Designing a nanobody against a bacterial heme-binding protein

A largely helical surface that mixes glutamates with leucines and isoleucines sets a binder two chemical tasks. Nonpolar side chains are favorable to bury, but carboxylates are costly to take out of water unless they receive hydrogen bonds or a countercharge. Our target, a bacterial heme-binding protein, presents such a surface to a nanobody. Every structure and outcome here is a model's prediction, and none has been checked by experiment.

Target sequence: MITMSQAQLLVSIALEIATKQNVAIAVSVCDGHGELVCFTKMDGCGLPSITLAQNKAYTSARERQPCGNLGTWARETGKDLGYWTDPKVTGFKGGLPIINNDDVIGGIGVSGLSEEEDEALAEEVLGLANIS

Starting nanobody: QVQLVESGGALVQPGGSLRLSCAASGFTTSASAMRWYRQAPGKEREWVAYITSIYGSISYEDSVKGRFTISRDDARNTVYLQMNSLKPEDTAVYYCAKRTLDDSGTITTSWGQGTQVTVSS

The two are predicted to dock like this:
């Protein structure tokens, strides 16, 4: 499982990148079960991003894959995410599993930018922290 | 000791193609998000494309979508930008870049020297 200190590092890196780019995000880190560990919303970030960042982290940890893959699946099959019967499941890009030694130890979710930018930021945070 | 060396810039006619290379040393390109930027004369440097490290997600600036392709060759530790259907507006110095986290937690950008692309008849 991800530690509080690891989650705080990931959040701090995301915030520094967003600050340097003069953008406002919400970023969430959960453990491998999808339970919240660390969350921050920057001033000026829209309210929907609060829930979306958390749901992206949750979905990615529990599905053990980027949550955007579920959105791709729905588009390709013509089905929808209601099949999960879980209102926290999201198919927006911007969430990634946090993996250590082939185990999902957590999830990270970013919201406030385009879907592609949210996911790229999340992936860059993981790469810079060298946790995965 | 991070070094990025761009190459492949040339003079080409409109509609032509070029492949730019960014040879990296001091790090592994598959472990870092890699970006291409360009800077036209008298303009600010603008983002063109990126490829992420872990999942290899790719994105492009709108004006180059469908014409440019970013890719990575892990065996050569090199990032490429394939540029097709070149227009005079693509004339610029092209740079590759990566971000680095230092020991103090500060994020900085490493740049190459750039390679000149000129699209003119």

Numbering runs sequentially along each chain and follows no antibody scheme. Changes are always in the binder, and each candidate is built from and compared with the best design so far, called the reference.

1. I54Y+Y55G+S57T moves an aromatic ring one place along the binder's CDR2 loop and adds a methyl group nearby. The starting design has no reliable placement on the target, so its residues have no assignable partners. The candidate comes out behind in the prediction. Its own placement is just as uncertain, leaving no structural explanation.

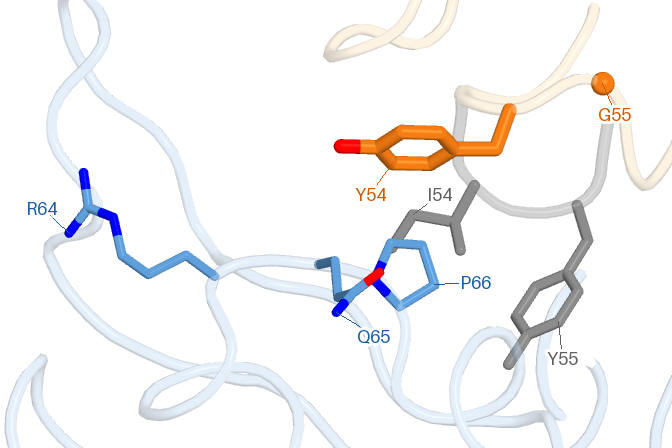
I54Y+Y55G near target R64, Q65 and P66, with the old binder laid onto the new pose, old side chains gray, new ones orange and target residues blue. In every panel, a dashed line is a polar contact in that particular model; the discussion ignores those that don't recur across predictions.

2. T52H+I54H+G56R puts larger polar side chains into CDR2, again at positions without known partners. By the score, it is inferior. Although arginine can pair with glutamate, no dependable docking emerges.

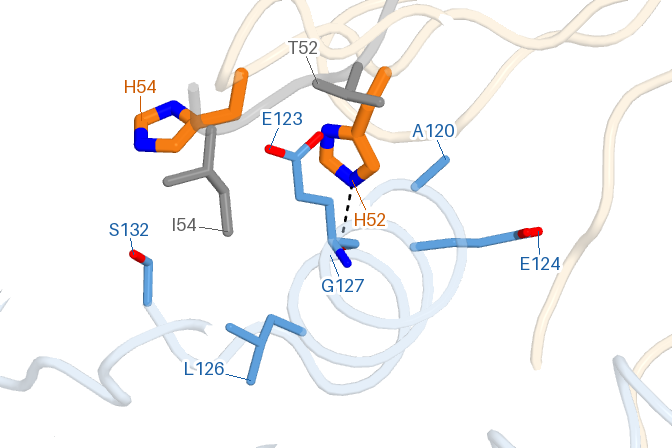
T52H+I54H beside target residues including E123, E124 and L126.

3. R35K+I54L+Y55F is conservative, keeping a positive charge in CDR1 and an aliphatic and an aromatic residue in CDR2. The prediction puts it behind the starting design, and the binding geometry remains unresolved.

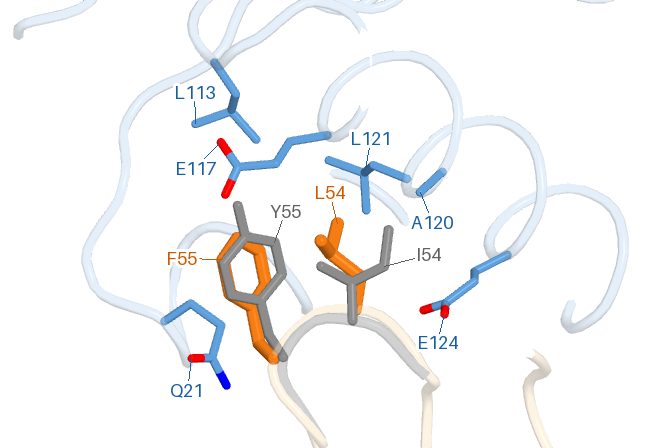
I54L+Y55F near target L113, A120 and L121, with the old binder laid onto the new pose.

4. I54H+S57T+I107M combines two CDR2 changes with a flexible methionine in place of a branched CDR3 isoleucine. This candidate is inferior by the score, with no trustworthy contacts to show why.

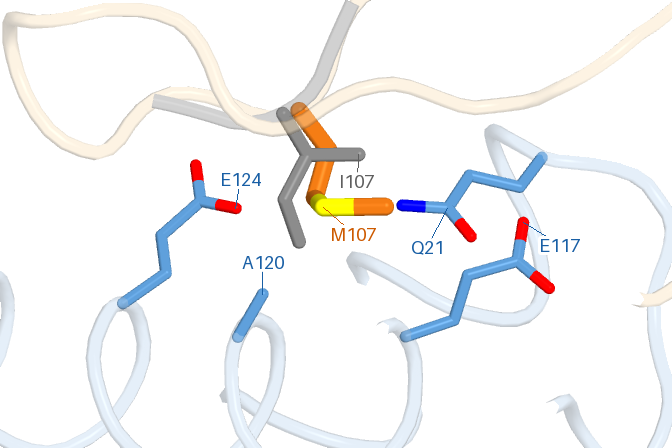
I107M near target Q21, E117 and E124, with the old binder superimposed on the new pose.

5. Y55I+G56N+I107T removes a ring, gives a glycine position a side chain and makes CDR3 more polar. It comes out behind in the prediction. The model still cannot settle where the nanobody sits.

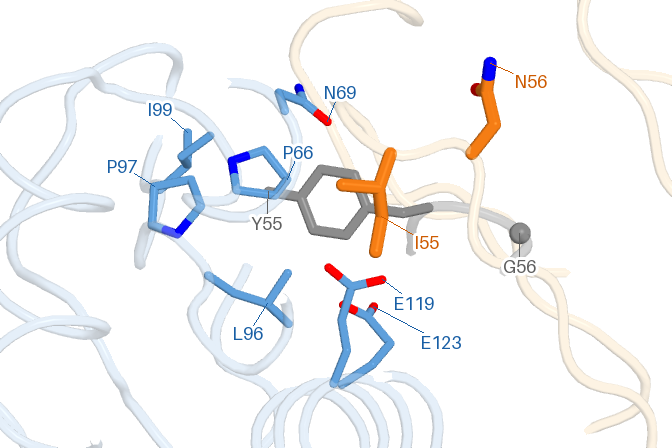
Y55I+G56N with target residues including P66, L96 and E123.

6. R35N+S53N+I54S trades a charge in CDR1 and two CDR2 residues for small, neutral, polar side chains. The result is inferior by the score and again lacks a credible placement, so the starting design remains the reference.

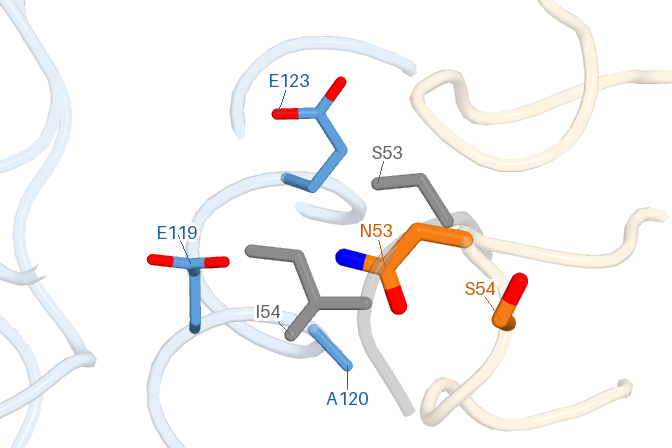
S53N+I54S near target E119, A120 and E123, with the old binder laid onto the new pose.

7. S53G+R99Y removes a CDR2 side chain and replaces a CDR3 arginine with tyrosine; neither old residue has a defined contact. The candidate comes out far ahead in the prediction and becomes the reference. The nanobody now docks in a definite way: the G53 backbone hydrogen-bonds to target E123, and Y99 lies against target I17, E124 and L128. Glycine may let the loop approach the helix while the ring covers nonpolar surface, but their contributions cannot be separated.

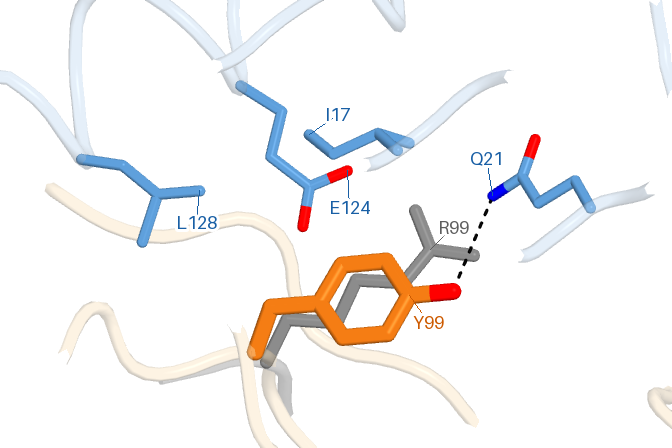
R99Y with target I17, Q21, E124 and L128.

8. A31L+G53N+I107H alters all three loops. In the reference, A31 grazes target G127, G53 bonds to E123, and I107 rests on I13, E16 and K20, with backbone hydrogen bonds to E16 and K20. This candidate is far inferior by the score, and its placement becomes uncertain. Losing glycine's flexibility or isoleucine's nonpolar packing could be responsible.

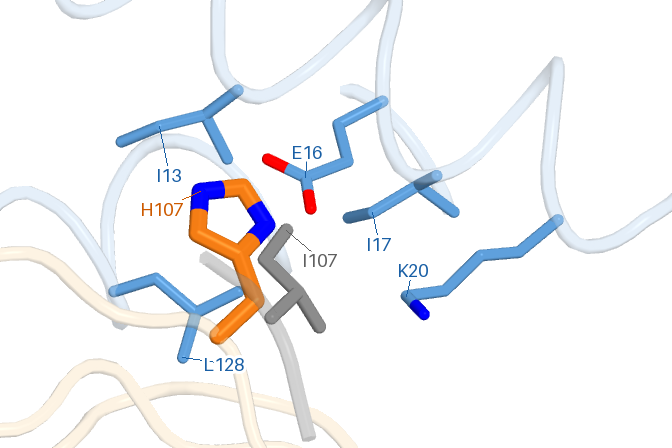
I107H near target I13, E16 and K20, with the variant laid onto the earlier design's pose.

9. G56E+Y99N+I107M replaces a glycine that skims target E123, the ring over I17, E124 and L128, and the isoleucine on I13, E16 and K20. In the prediction it falls behind. N99 hydrogen-bonds to E124 and touches L128 but misses I17, M107 shifts from I13 to I17 and loses the backbone bond to E16, and binder R35 bonds to target Q21. The new polar contacts may not repay the lost aromatic packing and the extra acid near E123.

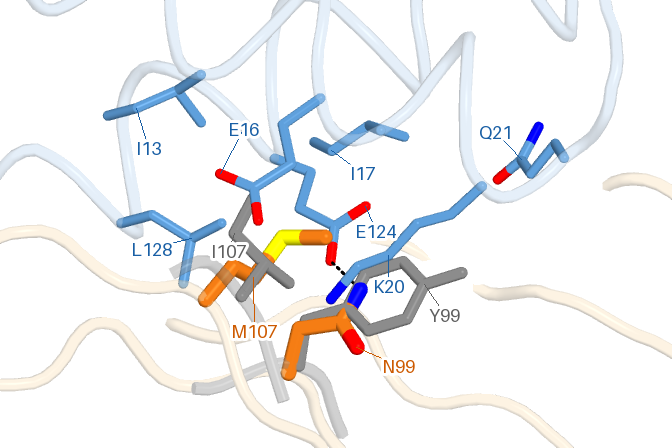
Y99N+I107M with target residues including I13, I17, E124 and L128.

10. T52K+Y99L+G105D replaces that same ring, a glycine just reaching target E16, and a CDR2 threonine that contacts A120 and hydrogen-bonds to E123. It comes out far behind in the prediction, and no convincing complex remains. Lysine may be too long, leucine may fit poorly, or aspartate may repel E16.

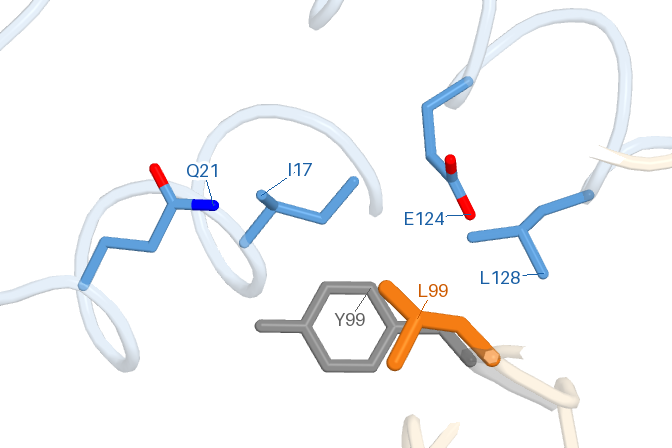
Y99L with target I17, Q21, E124 and L128.

11. A33K+T52Y+G53Y enlarges three small residues: A33 in CDR1, against target E124, and T52 and G53, both bonded to E123. By the score, the candidate is inferior. The nanobody shifts, with K33 forming salt bridges to E123 and E124 and Y52 reaching L126 and G127. Other contacts appear, but the backbone bonds from binder positions 53 and 54 to E123 vanish, as does the packing of Y50 on target A120 and Y55 on P66. The added bulk probably unseats CDR2.

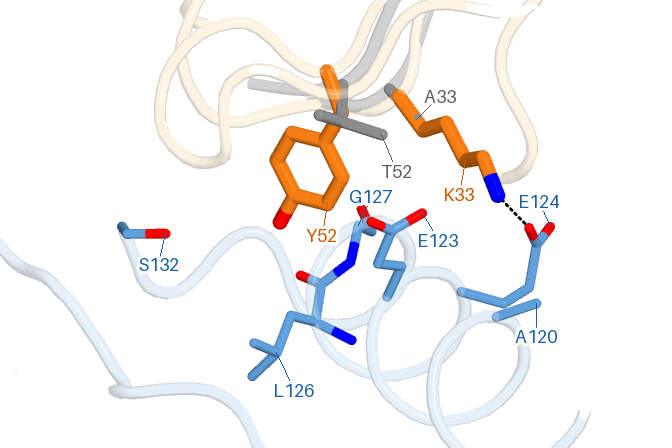
A33K+T52Y near target E123, E124 and L126, with the old binder laid onto the new pose.

12. A31I+G56R+S57T concerns residues with only glancing contacts: A31 with target G127, G56 with E123, and S57 with E119, A120 and E123. This candidate is superior by the score, and all three changes carry forward. I31 and R56 remain marginal, while T57 settles against E116 and A120. Its methyl group may improve packing, and arginine may suit the acidic surroundings, though neither is tested alone.

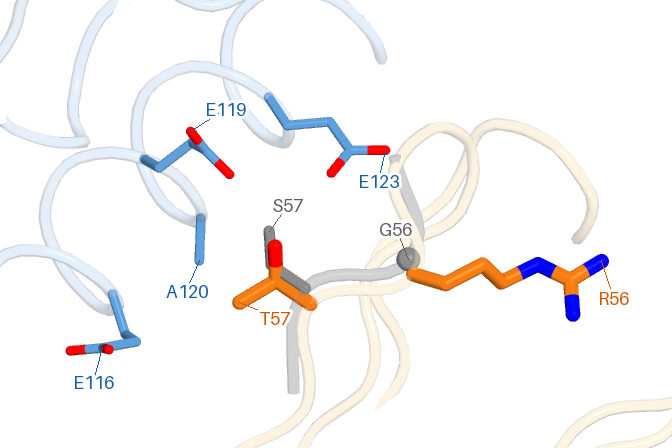
G56R+S57T with target E116, E119, A120 and E123.

13. I54V+Y55W+Y99F keeps each residue's broad class. Binder I54 and Y55 bond to target E123 through the backbone, Y55 also lies on P66, L96 and E123, and Y99 now covers I17, K20, E124 and L128. The prediction places the candidate far behind. The backbone bonds survive and binder R35 gains a bond to Q21, but W55 loses P66 and F99 loses E124 and L128. An aromatic ring alone seems insufficient at one or both tyrosine positions.

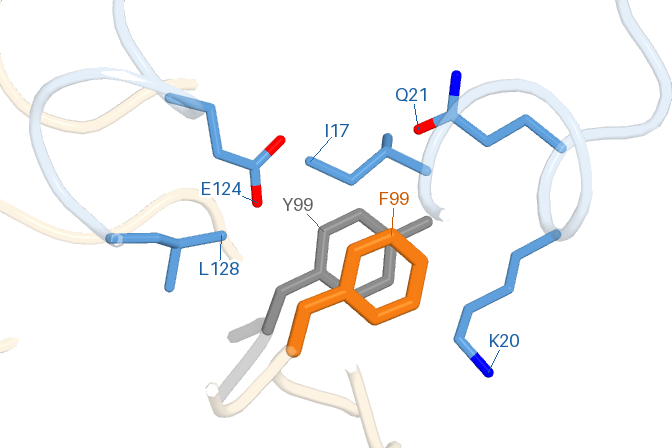
Y99F with target residues including I17, K20, E124 and L128.

14. Y50R+Y55V+L101I changes the CDR2 tyrosine on target A120, the one on P66, L96 and E123, and a CDR3 leucine on I13. It is inferior by the score. R50 makes a salt bridge with E117, R35 bonds to Q21 and I101 keeps I13, but V55 reaches neither P66 nor L96. Binder G53 and I107 also lose backbone bonds to E123 and K20 respectively, and Y99 leaves E124. The charge pair apparently cannot offset this wider loosening.

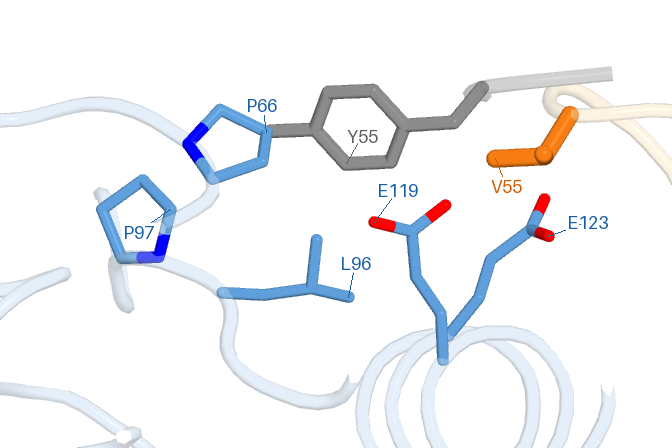
Y55V with target residues including P66, L96 and E123.

15. I31N+G53I+Y55R replaces an isoleucine brushing target G127, the glycine bonded to E123 and the tyrosine spanning P66, L96 and E123. The candidate comes out behind in the prediction. N31 and R55 find no lasting partner, positions 53 to 55 lose their backbone bonds to E123, and Y99 slips from E124 and L128, although R35 bonds to Q21. A branched residue at 53 or the missing ring could disturb the loop's fit.

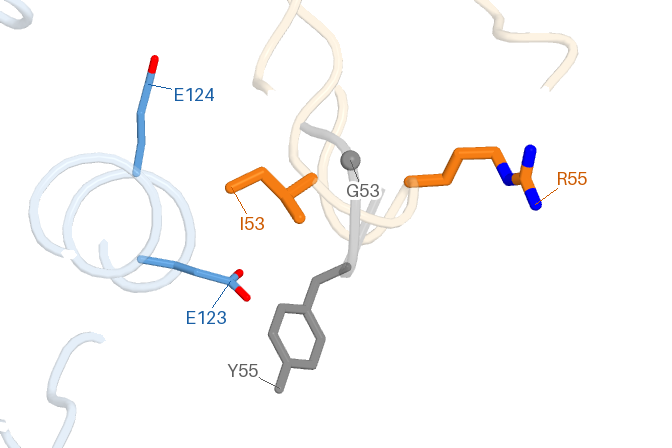
G53I+Y55R near target E123 and E124, with the old binder superimposed on the new pose.

16. I54R+Y99R+T100N changes a residue whose backbone bonds to target E123, the ring across I17, K20, E124 and L128, and a threonine at the edge of L128. This combination is inferior by the score. R54 and N100 keep the old contacts, while binder I107 trades packing on K20 for L128. R99 forms a salt bridge with E124 but loses the ring's broad packing, the likeliest cost.

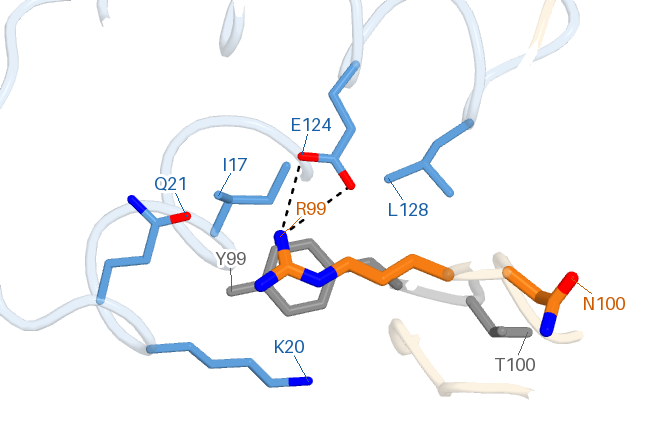
Y99R+T100N with target residues including I17, E124 and L128.

17. T29V+I54R+S104D changes a residue in each loop. T29 and S104 have no persistent target partner, and I54 offers its backbone to target E123. The candidate comes out ahead in the prediction and becomes the reference. R54 keeps that bond, V29 and D104 remain unengaged, and G53 loses its bond to E123, so the contacts do not explain the gain.

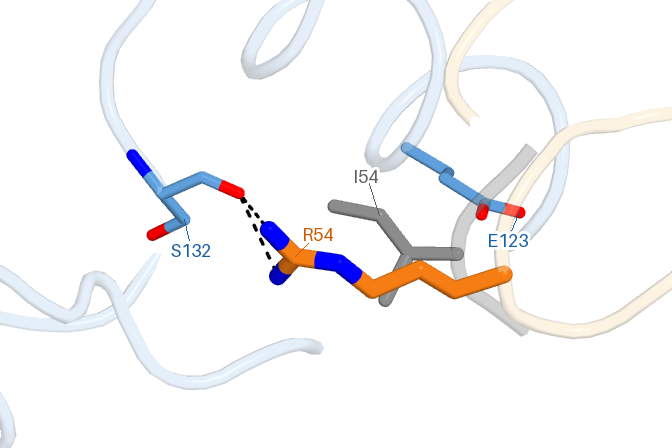
I54R with target E123 and S132.

18. G53S+Y99R restores two starting residues. In the reference, G53 only grazes target E123, while Y99 covers I17, K20, E124 and L128 and hydrogen-bonds to Q21. The result is far inferior by the score, and the model can no longer place the nanobody reliably. This mirrors candidate 7. Since candidate 16 stays docked with R99 and G53, the glycine may matter in its own right, though those designs differ elsewhere too.

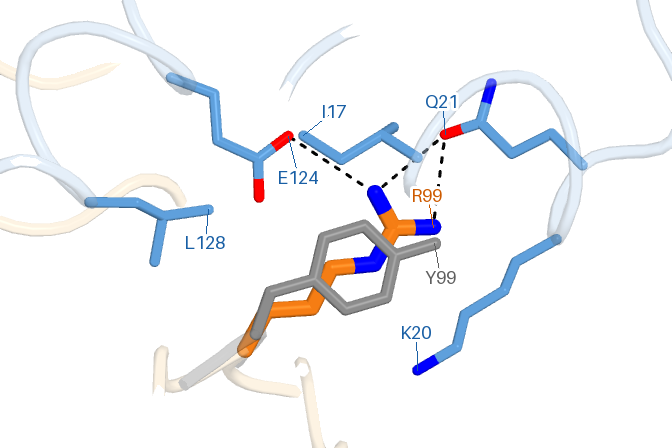
Y99R with target I17, K20, Q21, E124 and L128.

The best design overall is candidate 17, which carries T29V+A31I+S53G+I54R+G56R+S57T+R99Y+S104D. It comes out far ahead of the start in the prediction, and its interface is modelled with moderate confidence.

Final nanobody: QVQLVESGGALVQPGGSLRLSCAASGFTVSISAMRWYRQAPGKEREWVAYITGRYRTISYEDSVKGRFTISRDDARNTVYLQMNSLKPEDTAVYYCAKYTLDDDGTITTSWGQGTQVTVSS

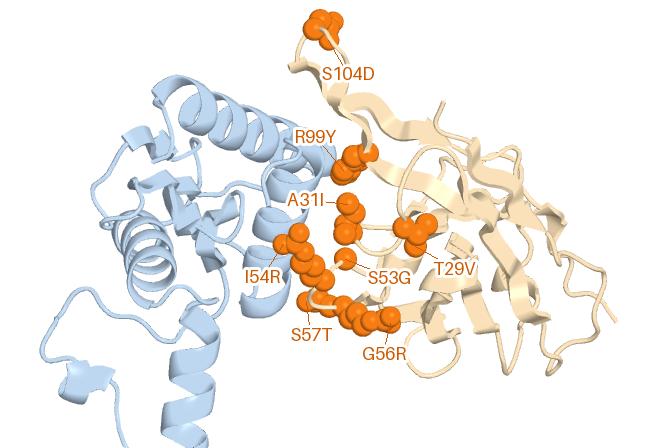
The whole final complex, with the target pale blue, the binder pale orange and side chains that differ from the start as orange spheres.

What does this target want from a binder? Because every candidate combines changes, preferences at single positions are inferences. In CDR3, the predictions favor tyrosine at 99, spanning target I17, K20, E124 and L128 and hydrogen-bonding to Q21. Aliphatic residues complete that patch, with binder L101 on target I13 and L128, and I107 on I13, E16 and K20.

In CDR2, they favor a close fit around target E123: threonine at 52 to hydrogen-bond to it, glycine at 53, and backbone bonds from 54 and 55. Position 54 keeps its bond with isoleucine, valine or arginine, whereas at 55 tyrosine reaches both target P66 and L96. Binder Y50 and T57 cover target A120. From CDR1, the small A33 sits against target E124 while R35 supplies its countercharge.

The predictions disfavor combinations that enlarge positions 52 or 53, or replace the tyrosines at 55 or 99. Even on this acidic surface, candidates that gain a salt bridge while giving up packing or backbone hydrogen bonds come out behind.